The target is an Hsp20/alpha crystallin family protein from Thiohalomonas denitrificans, a relative of the small heat shock chaperones. Its site combines a β-sheet surface of aromatic and charged side chains with an arginine-rich stretch near the N-terminus.

Target sequence, possibly a single domain of the protein: MARHKEQFWLTRRMRVSAERRIQPLRWRPPTDIYRTGYGWMVKFELAGVEEEAVQVLLQGHWLRLSGSRVDLECSKGAEPHTLEITYSHFERTVELPIEAEGARLETEYRCGMFLVHIIEEGTTS

Starting binder, an 87-residue, three-helix minibinder: SPFKKLLQQDVKSFRSKLQEYVRQYKSGELSLEEYEKNAQIEVDLTENLIDDYAEMAKNSPQRKAELKEFIKQSIQVAEEADEEIAQ

A model of the two together, with the target as the first chain:
């Protein structure tokens, strides 16, 4: 009988979140998709990541980025007062208009923006 | 459908990760508090995927149906984990 009352707390959390659209602080990076002359460029707002720690996967139509950012422990003796920055794992998936599995990817990270260049070699329609 | 297969892969991943945390809790590797924190992260990530998939499905009745099944299955994964923890 002990703890029986709380056996579905995770399920309740998930259903309440989906129904009420009350979003806890989650890190879901804003993302823009551009059509370019070579294919596509996808820009993710990813301030504070280590570029090498970002995983990039292209599967069919879908480009997925995942990773995390670590809180900078640079404030010895500081006490939190107001905290709004999310330091956690993220995963963001966007859909490309065409299948691009096997396309060449080039990435760059500049000013907190992570850019994925999707280069469609041999696409001559 | 390739969209359905992608969603199926993500349900399997969510289940696998959550079941591993359940195992770690039952083995004593994780405290209840550590389990709850890790499980919350996985739920938050799955909810991000639902937002991404909803955008992809907005103009496709077939994809909307596939997403509804994904959400149902994801809730079932959470229910299974809750039941295991309660044992």
């Amino acid at each position: 009988m002990a703890r029986h009352k709380e056996q579905f707390w995770l399920t309740r959390r998930m259903r309440v979140s989906a129904e009420r659209r009350i979003q806890p602080l989650r890190w879901r990076p804003p993302t823009d998709i551009y059509r370019t002359g070579y294919g596509w460029m996808v820009k993710f707002e990813l301030a504070g990541v280590e570029e090498e720690a970002v995983q990039v996967l292209l599967q069919g139509h879908w480009l997925r980025l995942s990773g995390s950012r670590v809180d900078l422990e640079c404030s010895k003796g500081a006490e939190p007062h107001t905290l709004e920055i999310t330091y956690s794992h993220f995963e963001r998936t966007v859909e490309l208009p065409i299948e691009a599995e096997g396309a060449r990817l080039e990435t760059e990270y500049r000013c907190g923006m992570f850019l994925v260049h999707i280069i469609e070699e041999g696409t001559t329609s | 459908s390739p969209f359905k297969k992608l969603l199926q892969q993500d349900v399997k991943s969510f289940r696998s990760k959550l079941q591993e945390y359940v195992r770690q809790y039952k083995s004593g590797e994780l405290s209840l508090e550590e389990y709850e924190k890790n499980a919350q992260i996985e739920v938050d990530l799955t909810e991000n995927l639902i937002d991404d998939y909803a955008e992809m499905a907005k103009n496709s009745p077939q994809r909307k149906a596939e997403l509804k099944e994904f959400i149902k299955q994801s809730i079932q994964v959470a229910e299974e984990a809750d039941e295991e923890i309660a044992q």

The binder's first helix meets target W62 and R64, its second runs along target R26 to R28 and H89 to E95, and its third lies mainly against the N-terminal stretch. All structures and effects on binding here are computed, not measured, and reflect how a structure prediction model judges the interface. Each variant is compared with the baseline, the best design up to that point.

## Variant 1: E83V

E83V, in helix 3, is predicted to be neutral. The glutamate rests against target F8, whereas valine finds no lasting partner. Binder Q40 and D82 also lose contacts with the N-terminal stretch, suggesting that these matter little. The baseline is unchanged.

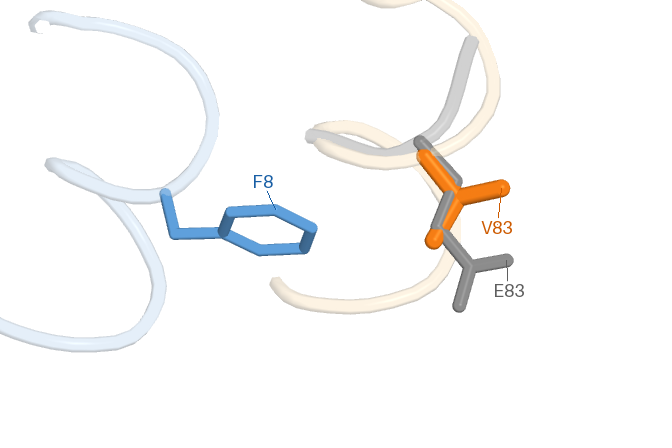
E83V near target F8, with the old side chain in gray, the new one in orange and target residues in blue. In every panel, a dashed line is a polar contact in that particular model; only those that persist from model to model count as bonds in the text.

## Variant 2: R63P and I75V

Together, R63P and I75V are expected to reduce affinity. In the baseline's helix 3, R63 forms a salt bridge with target E95 and I75 lies against target R15. The variant cannot be placed reliably, so its contacts are unknown. Proline removes the charge and may distort the helix, but neither swap is tested alone, and both are dropped.

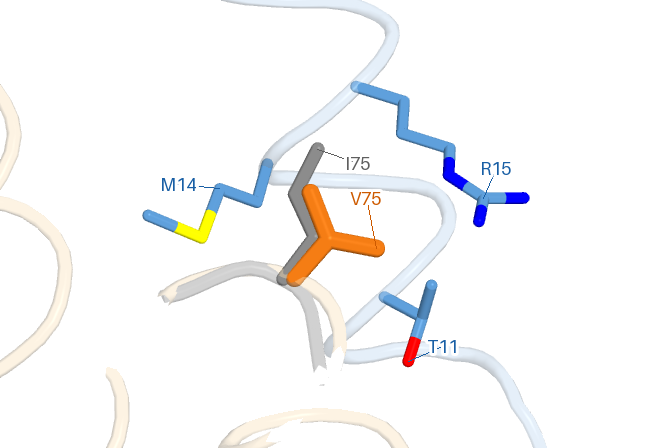
I75V overlaid on the baseline's pose, with target T11, M14 and R15.

## Variant 3: E47Q

E47Q, in helix 2, is predicted to be beneficial. The glutamate hydrogen-bonds to target S17 and forms a salt bridge with target R26; glutamine simply leans on R26. The lost bonds do not explain the gain, though an uncharged amide may be cheaper to bury, and binder D51 already offers R26 an acid. Q47 enters the baseline.

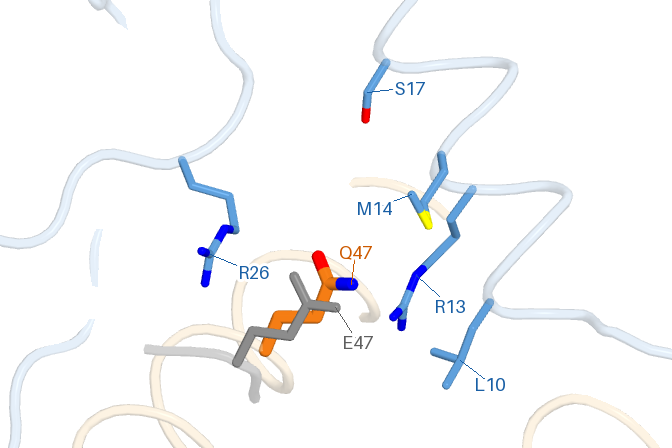
E47Q with target M14, S17 and R26.

## Variant 4: L6S and L32E

Pairing L6S with L32E is predicted to be deleterious. Binder L6, in helix 1, covers part of target W62, while serine only grazes target R64. In helix 2, L32 lies against target R3, which glutamate hardly reaches. Either loss of nonpolar contact could be responsible, and both leucines stay.

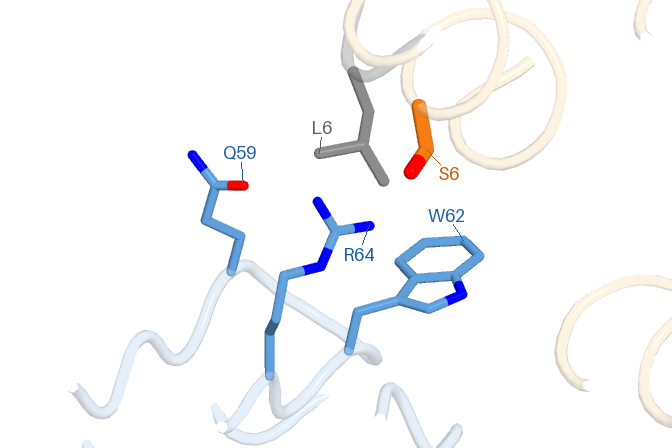
L6S with target Q59, W62 and R64.

## Variant 5: P2R and Y53W

A large drop in affinity is expected from P2R with Y53W. Binder P2 sits against target W62, and the hydroxyl of Y53, in helix 2, hydrogen-bonds to target R64. Arginine replaces a compact ring with a long, charged chain, and tryptophan is bulkier than tyrosine and lacks its hydroxyl. With no dependable pose, the cause remains open. Neither swap is kept.

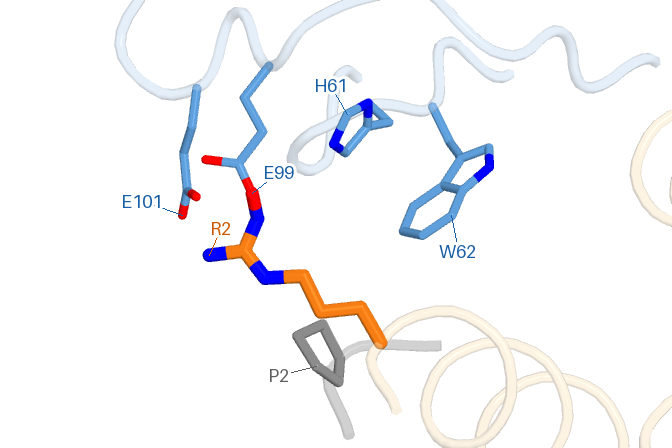
P2R with target H61, W62, E99 and E101.

## Variant 6: R63K

R63K is predicted to be deleterious. Lysine preserves the salt bridge from helix 3 to target E95, so the contacts offer no clear explanation. Arginine's flat guanidinium group may engage the carboxylate better than a lone amine does. The baseline retains R63.

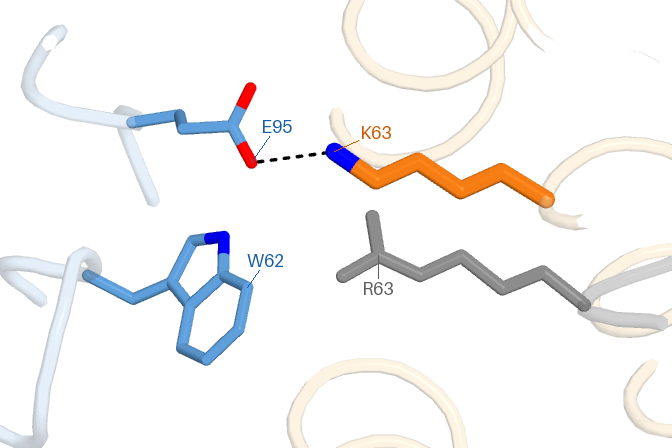
R63K with target W62 and E95.

## Variant 7: Q47W and N48E

Q47W and N48E, neighbors in helix 2, are together expected to reduce affinity sharply. Tryptophan spreads beyond target R26 to M14, S17, A18 and R21. Glutamate reaches target F90 and the backbone of E91, but gives up asparagine's hydrogen bonds to target R26 and the backbone of W27. Binder D51 also leaves target R28. Broader contact apparently cannot replace well-placed polar groups, and the pair is discarded.

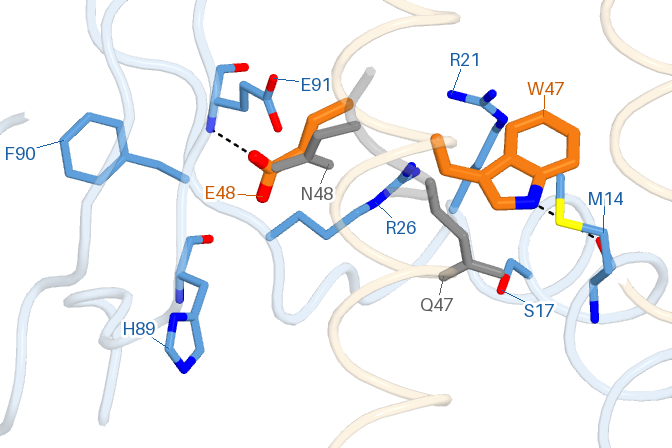
Q47W and N48E with target M14, S17, R21, R26, F90 and E91.

## Variant 8: Q40L

The prediction for Q40L, in helix 2, is neutral. Glutamine only brushes target R13, whereas leucine settles against both R13 and W9. Added nonpolar contact here seems to bring little, perhaps because the N-terminal stretch is mobile. Q40 stays.

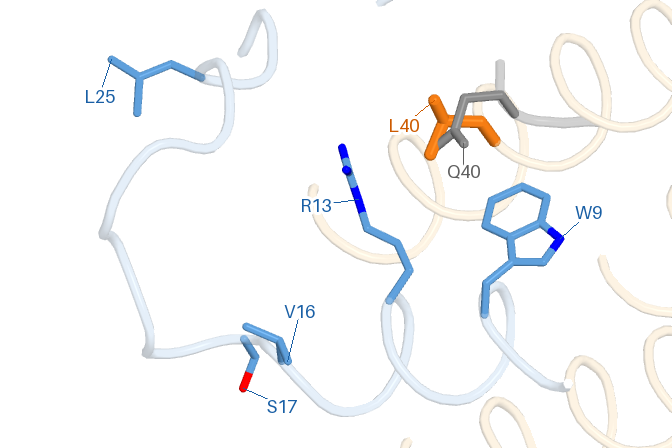
Q40L with target W9 and R13.

## Variant 9: M56L

M56L is predicted to be strongly deleterious. From helix 2, methionine nestles among target W62, T93, V94 and E95, while the leucine variant has no trustworthy pose. Both residues are hydrophobic, so shape is the likely difference: a flexible, unbranched chain may fit where a branched one cannot. M56 remains.

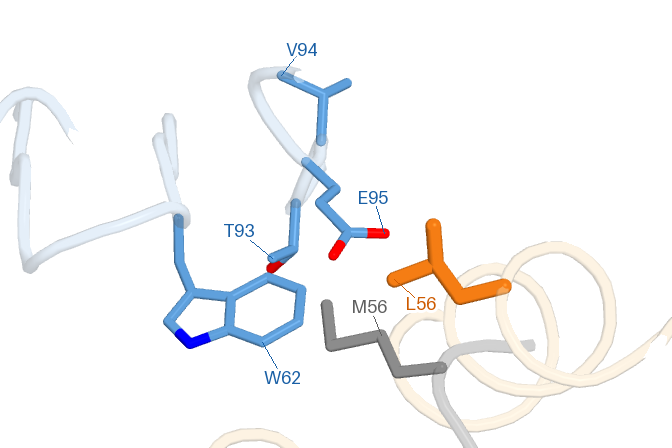
M56L with target W62, T93, V94 and E95.

## Variant 10: E36F and I75V

Combining E36F with I75V is expected to enhance affinity. In the baseline, binder E36 has no persistent partner, whereas phenylalanine lies against target E6, W9 and L10. Binder position 75 trades contact with target L10 for R15. The new aromatic contact is a plausible contributor, though neither swap is isolated. Both are carried forward, and valine's tolerance here points toward proline as the problem in variant 2.

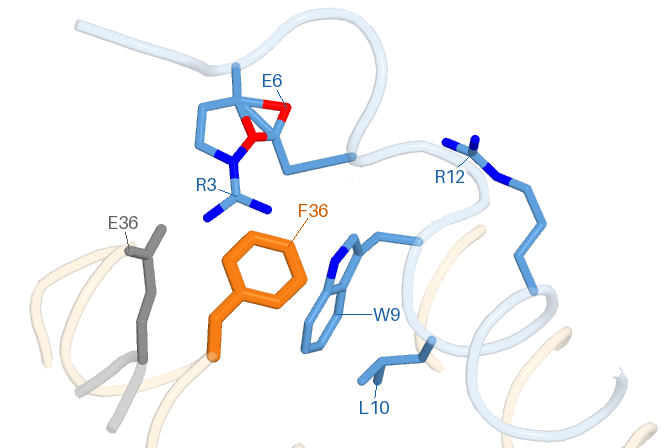
E36F with target E6, W9 and L10.

## Variant 11: D44Q and L49N

D44Q with L49N, both in helix 2, is expected to reduce affinity. Glutamine stays against target R26 but loses aspartate's salt bridge to target R13. Asparagine replaces leucine's packing against target E91 with a hydrogen bond, which may not repay the lost nonpolar cover. The two effects cannot be separated, and the baseline stands.

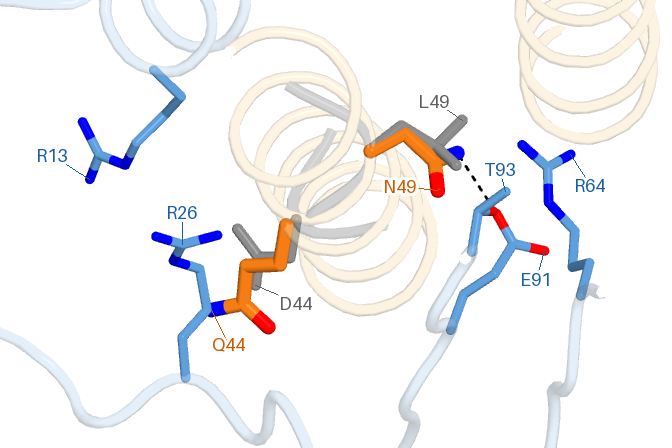
D44Q and L49N with target R13, R26 and E91.

## Variant 12: L6V

For L6V, the predicted effect is strongly deleterious. Valine still touches target W62, but it is shorter than leucine and less suited to a helix. Like variant 4, this suggests a need for leucine's reach, although the contacts do not explain why valine fares worse than the serine-containing pair. L6 is retained.

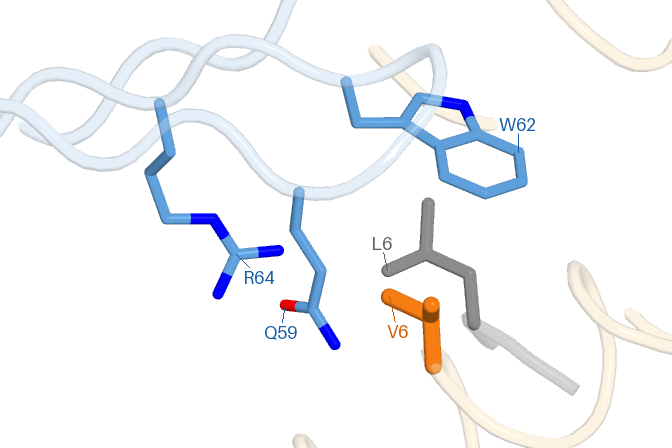
L6V with target Q59, W62 and R64.

## Variant 13: A39E and D44N

A39E and D44N, in helix 2, are jointly predicted to be beneficial. Alanine's contact with target L10 gives way to glutamate's faint touch on target R15. Asparagine keeps aspartate's contact with target R26 but not its salt bridge to R13. The pose shifts: binder Q40 meets target P24, binder D82 pairs with target R15, and binder F36 leaves target W9. The gain may come from this rearrangement, and both swaps join the baseline.

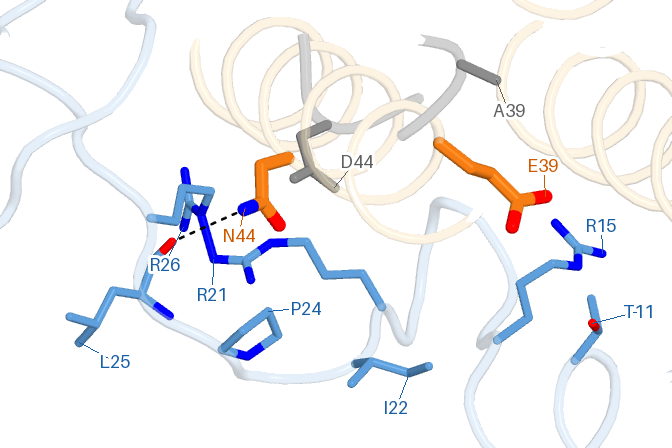
A39E and D44N with target R15, P24 and R26.

## Variant 14: F14L

F14L, in helix 1, is expected to leave affinity about the same. Neither side chain makes sustained contact with the target, and leucine preserves the position's hydrophobic character. Binder F36 picks up target R20 to no evident benefit. The swap is not adopted.

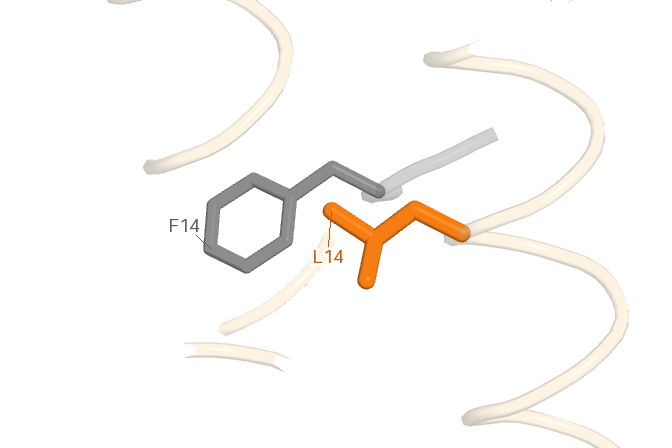
F14L, with no target residue close enough to show.

## Variant 15: V43E and D51Y

V43E plus D51Y, both in helix 2, is expected to reduce affinity greatly. Glutamate forms a salt bridge with target R12, where valine has no regular partner. Tyrosine still lies against target R28, but replaces aspartate's salt bridge to target R26 with a hydrogen bond. As the pose moves, binder N48 loses the backbone of target E91, and binder D52 packs less against target R92. A new peripheral bridge seems poor compensation for these central losses, so both swaps are rejected.

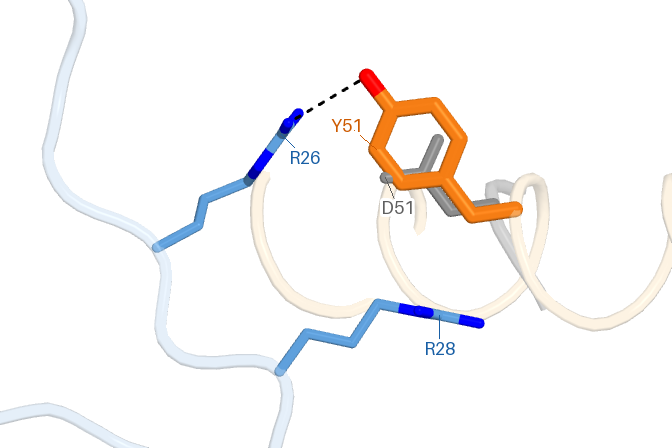
D51Y with target R26 and R28.

## Variant 16: L45F

L45F is predicted to be highly deleterious. Leucine, in helix 2, fits against target H89 and F90, and phenylalanine extends that contact to E91. The pose shifts, however, and binder D82 loses its salt bridge to target R15. The ring may be too bulky to sit on this strand without displacing the helix. L45 stays.

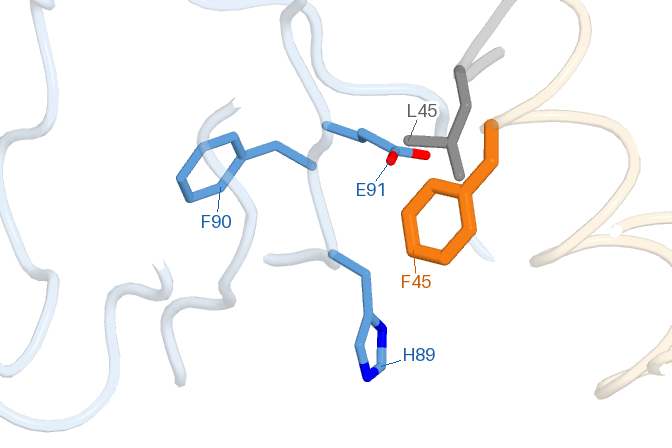
L45F with target H89, F90 and E91.

## Variant 17: K5E and S16A

K5E with S16A is predicted to be neutral. Neither helix 1 position steadily engages the target, before or after. Here too the pose shifts and the bridge from binder D82 to target R15 disappears, so that loss alone is unlikely to explain variant 16. The baseline is kept.

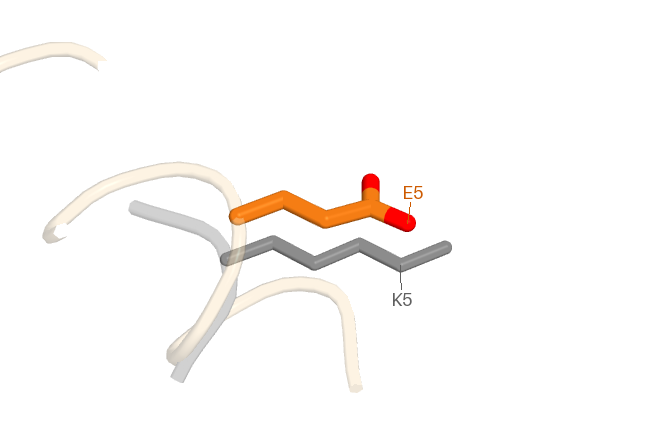
K5E, with no target residue near enough to draw.

## Variant 18: F3T and L49I

F3T and L49I together are expected to reduce affinity. Threonine scarcely reaches target W62, on which phenylalanine rests, and isoleucine only skims target R64 and E91, where leucine lies against E91. In the shifted pose, binder Y53 loses its hydrogen bond to R64, and binder D10 comes close to the similarly charged E91. Either β-branched residue could loosen the fit, and neither is kept.

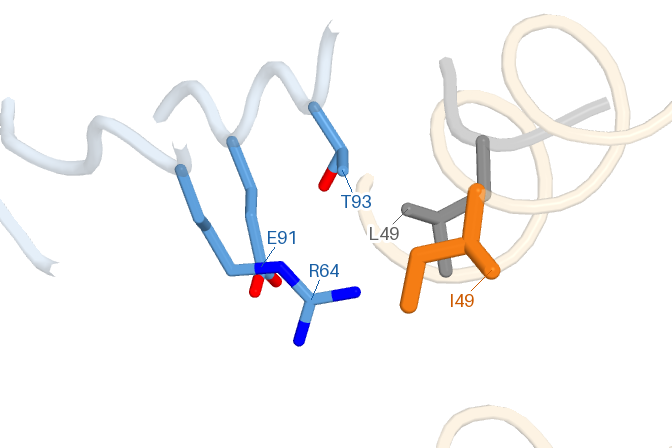
L49I with target R64, E91 and T93.

## The resulting design

The best design overall is variant 13, which carries E36F, A39E, D44N, E47Q and I75V. Its predicted binding is far better than that of the starting binder, and its interface is modelled with confidence.

Final sequence: SPFKKLLQQDVKSFRSKLQEYVRQYKSGELSLEEYFKNEQIEVNLTQNLIDDYAEMAKNSPQRKAELKEFIKQSVQVAEEADEEIAQ

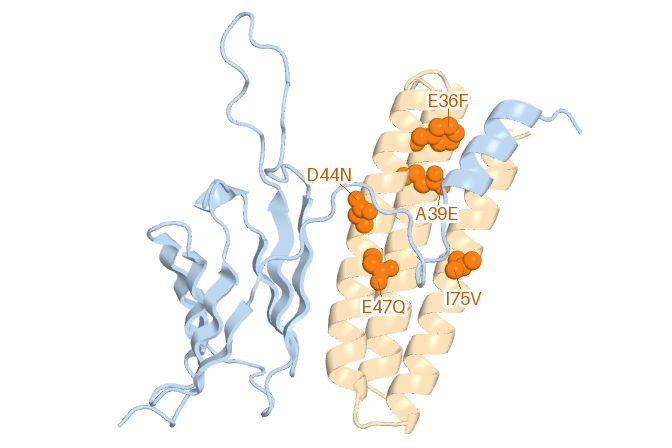
The final complex, with the target in pale blue, the binder in pale orange and side chains that differ from the start as orange spheres.

## What this target wants

The predictions favor closely fitted nonpolar side chains on the β-sheet: binder P2, F3, L6 and M56 around target W62, binder L45 on target H89 and F90, and binder L49 on target E91. The clearest evidence is at binder positions 6, 45 and 56, where even a single hydrophobic substitution is predicted to be very costly.

Around this core, the favored designs pair binder D51 with target R26, D52 with R28 and R92, D10 and Y53 with R64, and R63 with E95, where arginine is preferred to lysine. Beside target R26 they carry uncharged amides at binder positions 44, 47 and 48, although only Q47 has its benefit isolated. Contacts with the target's N-terminal stretch appear more negotiable.

The predictions argue against shrinking the residues that cover target W62, branching at binder position 56, enlarging position 45 and, more tentatively, putting proline at 63. They also caution against chasing extra contacts at the expense of the hydrogen bonds and salt bridges that binder N48, D51 and D52 make at the center of the site.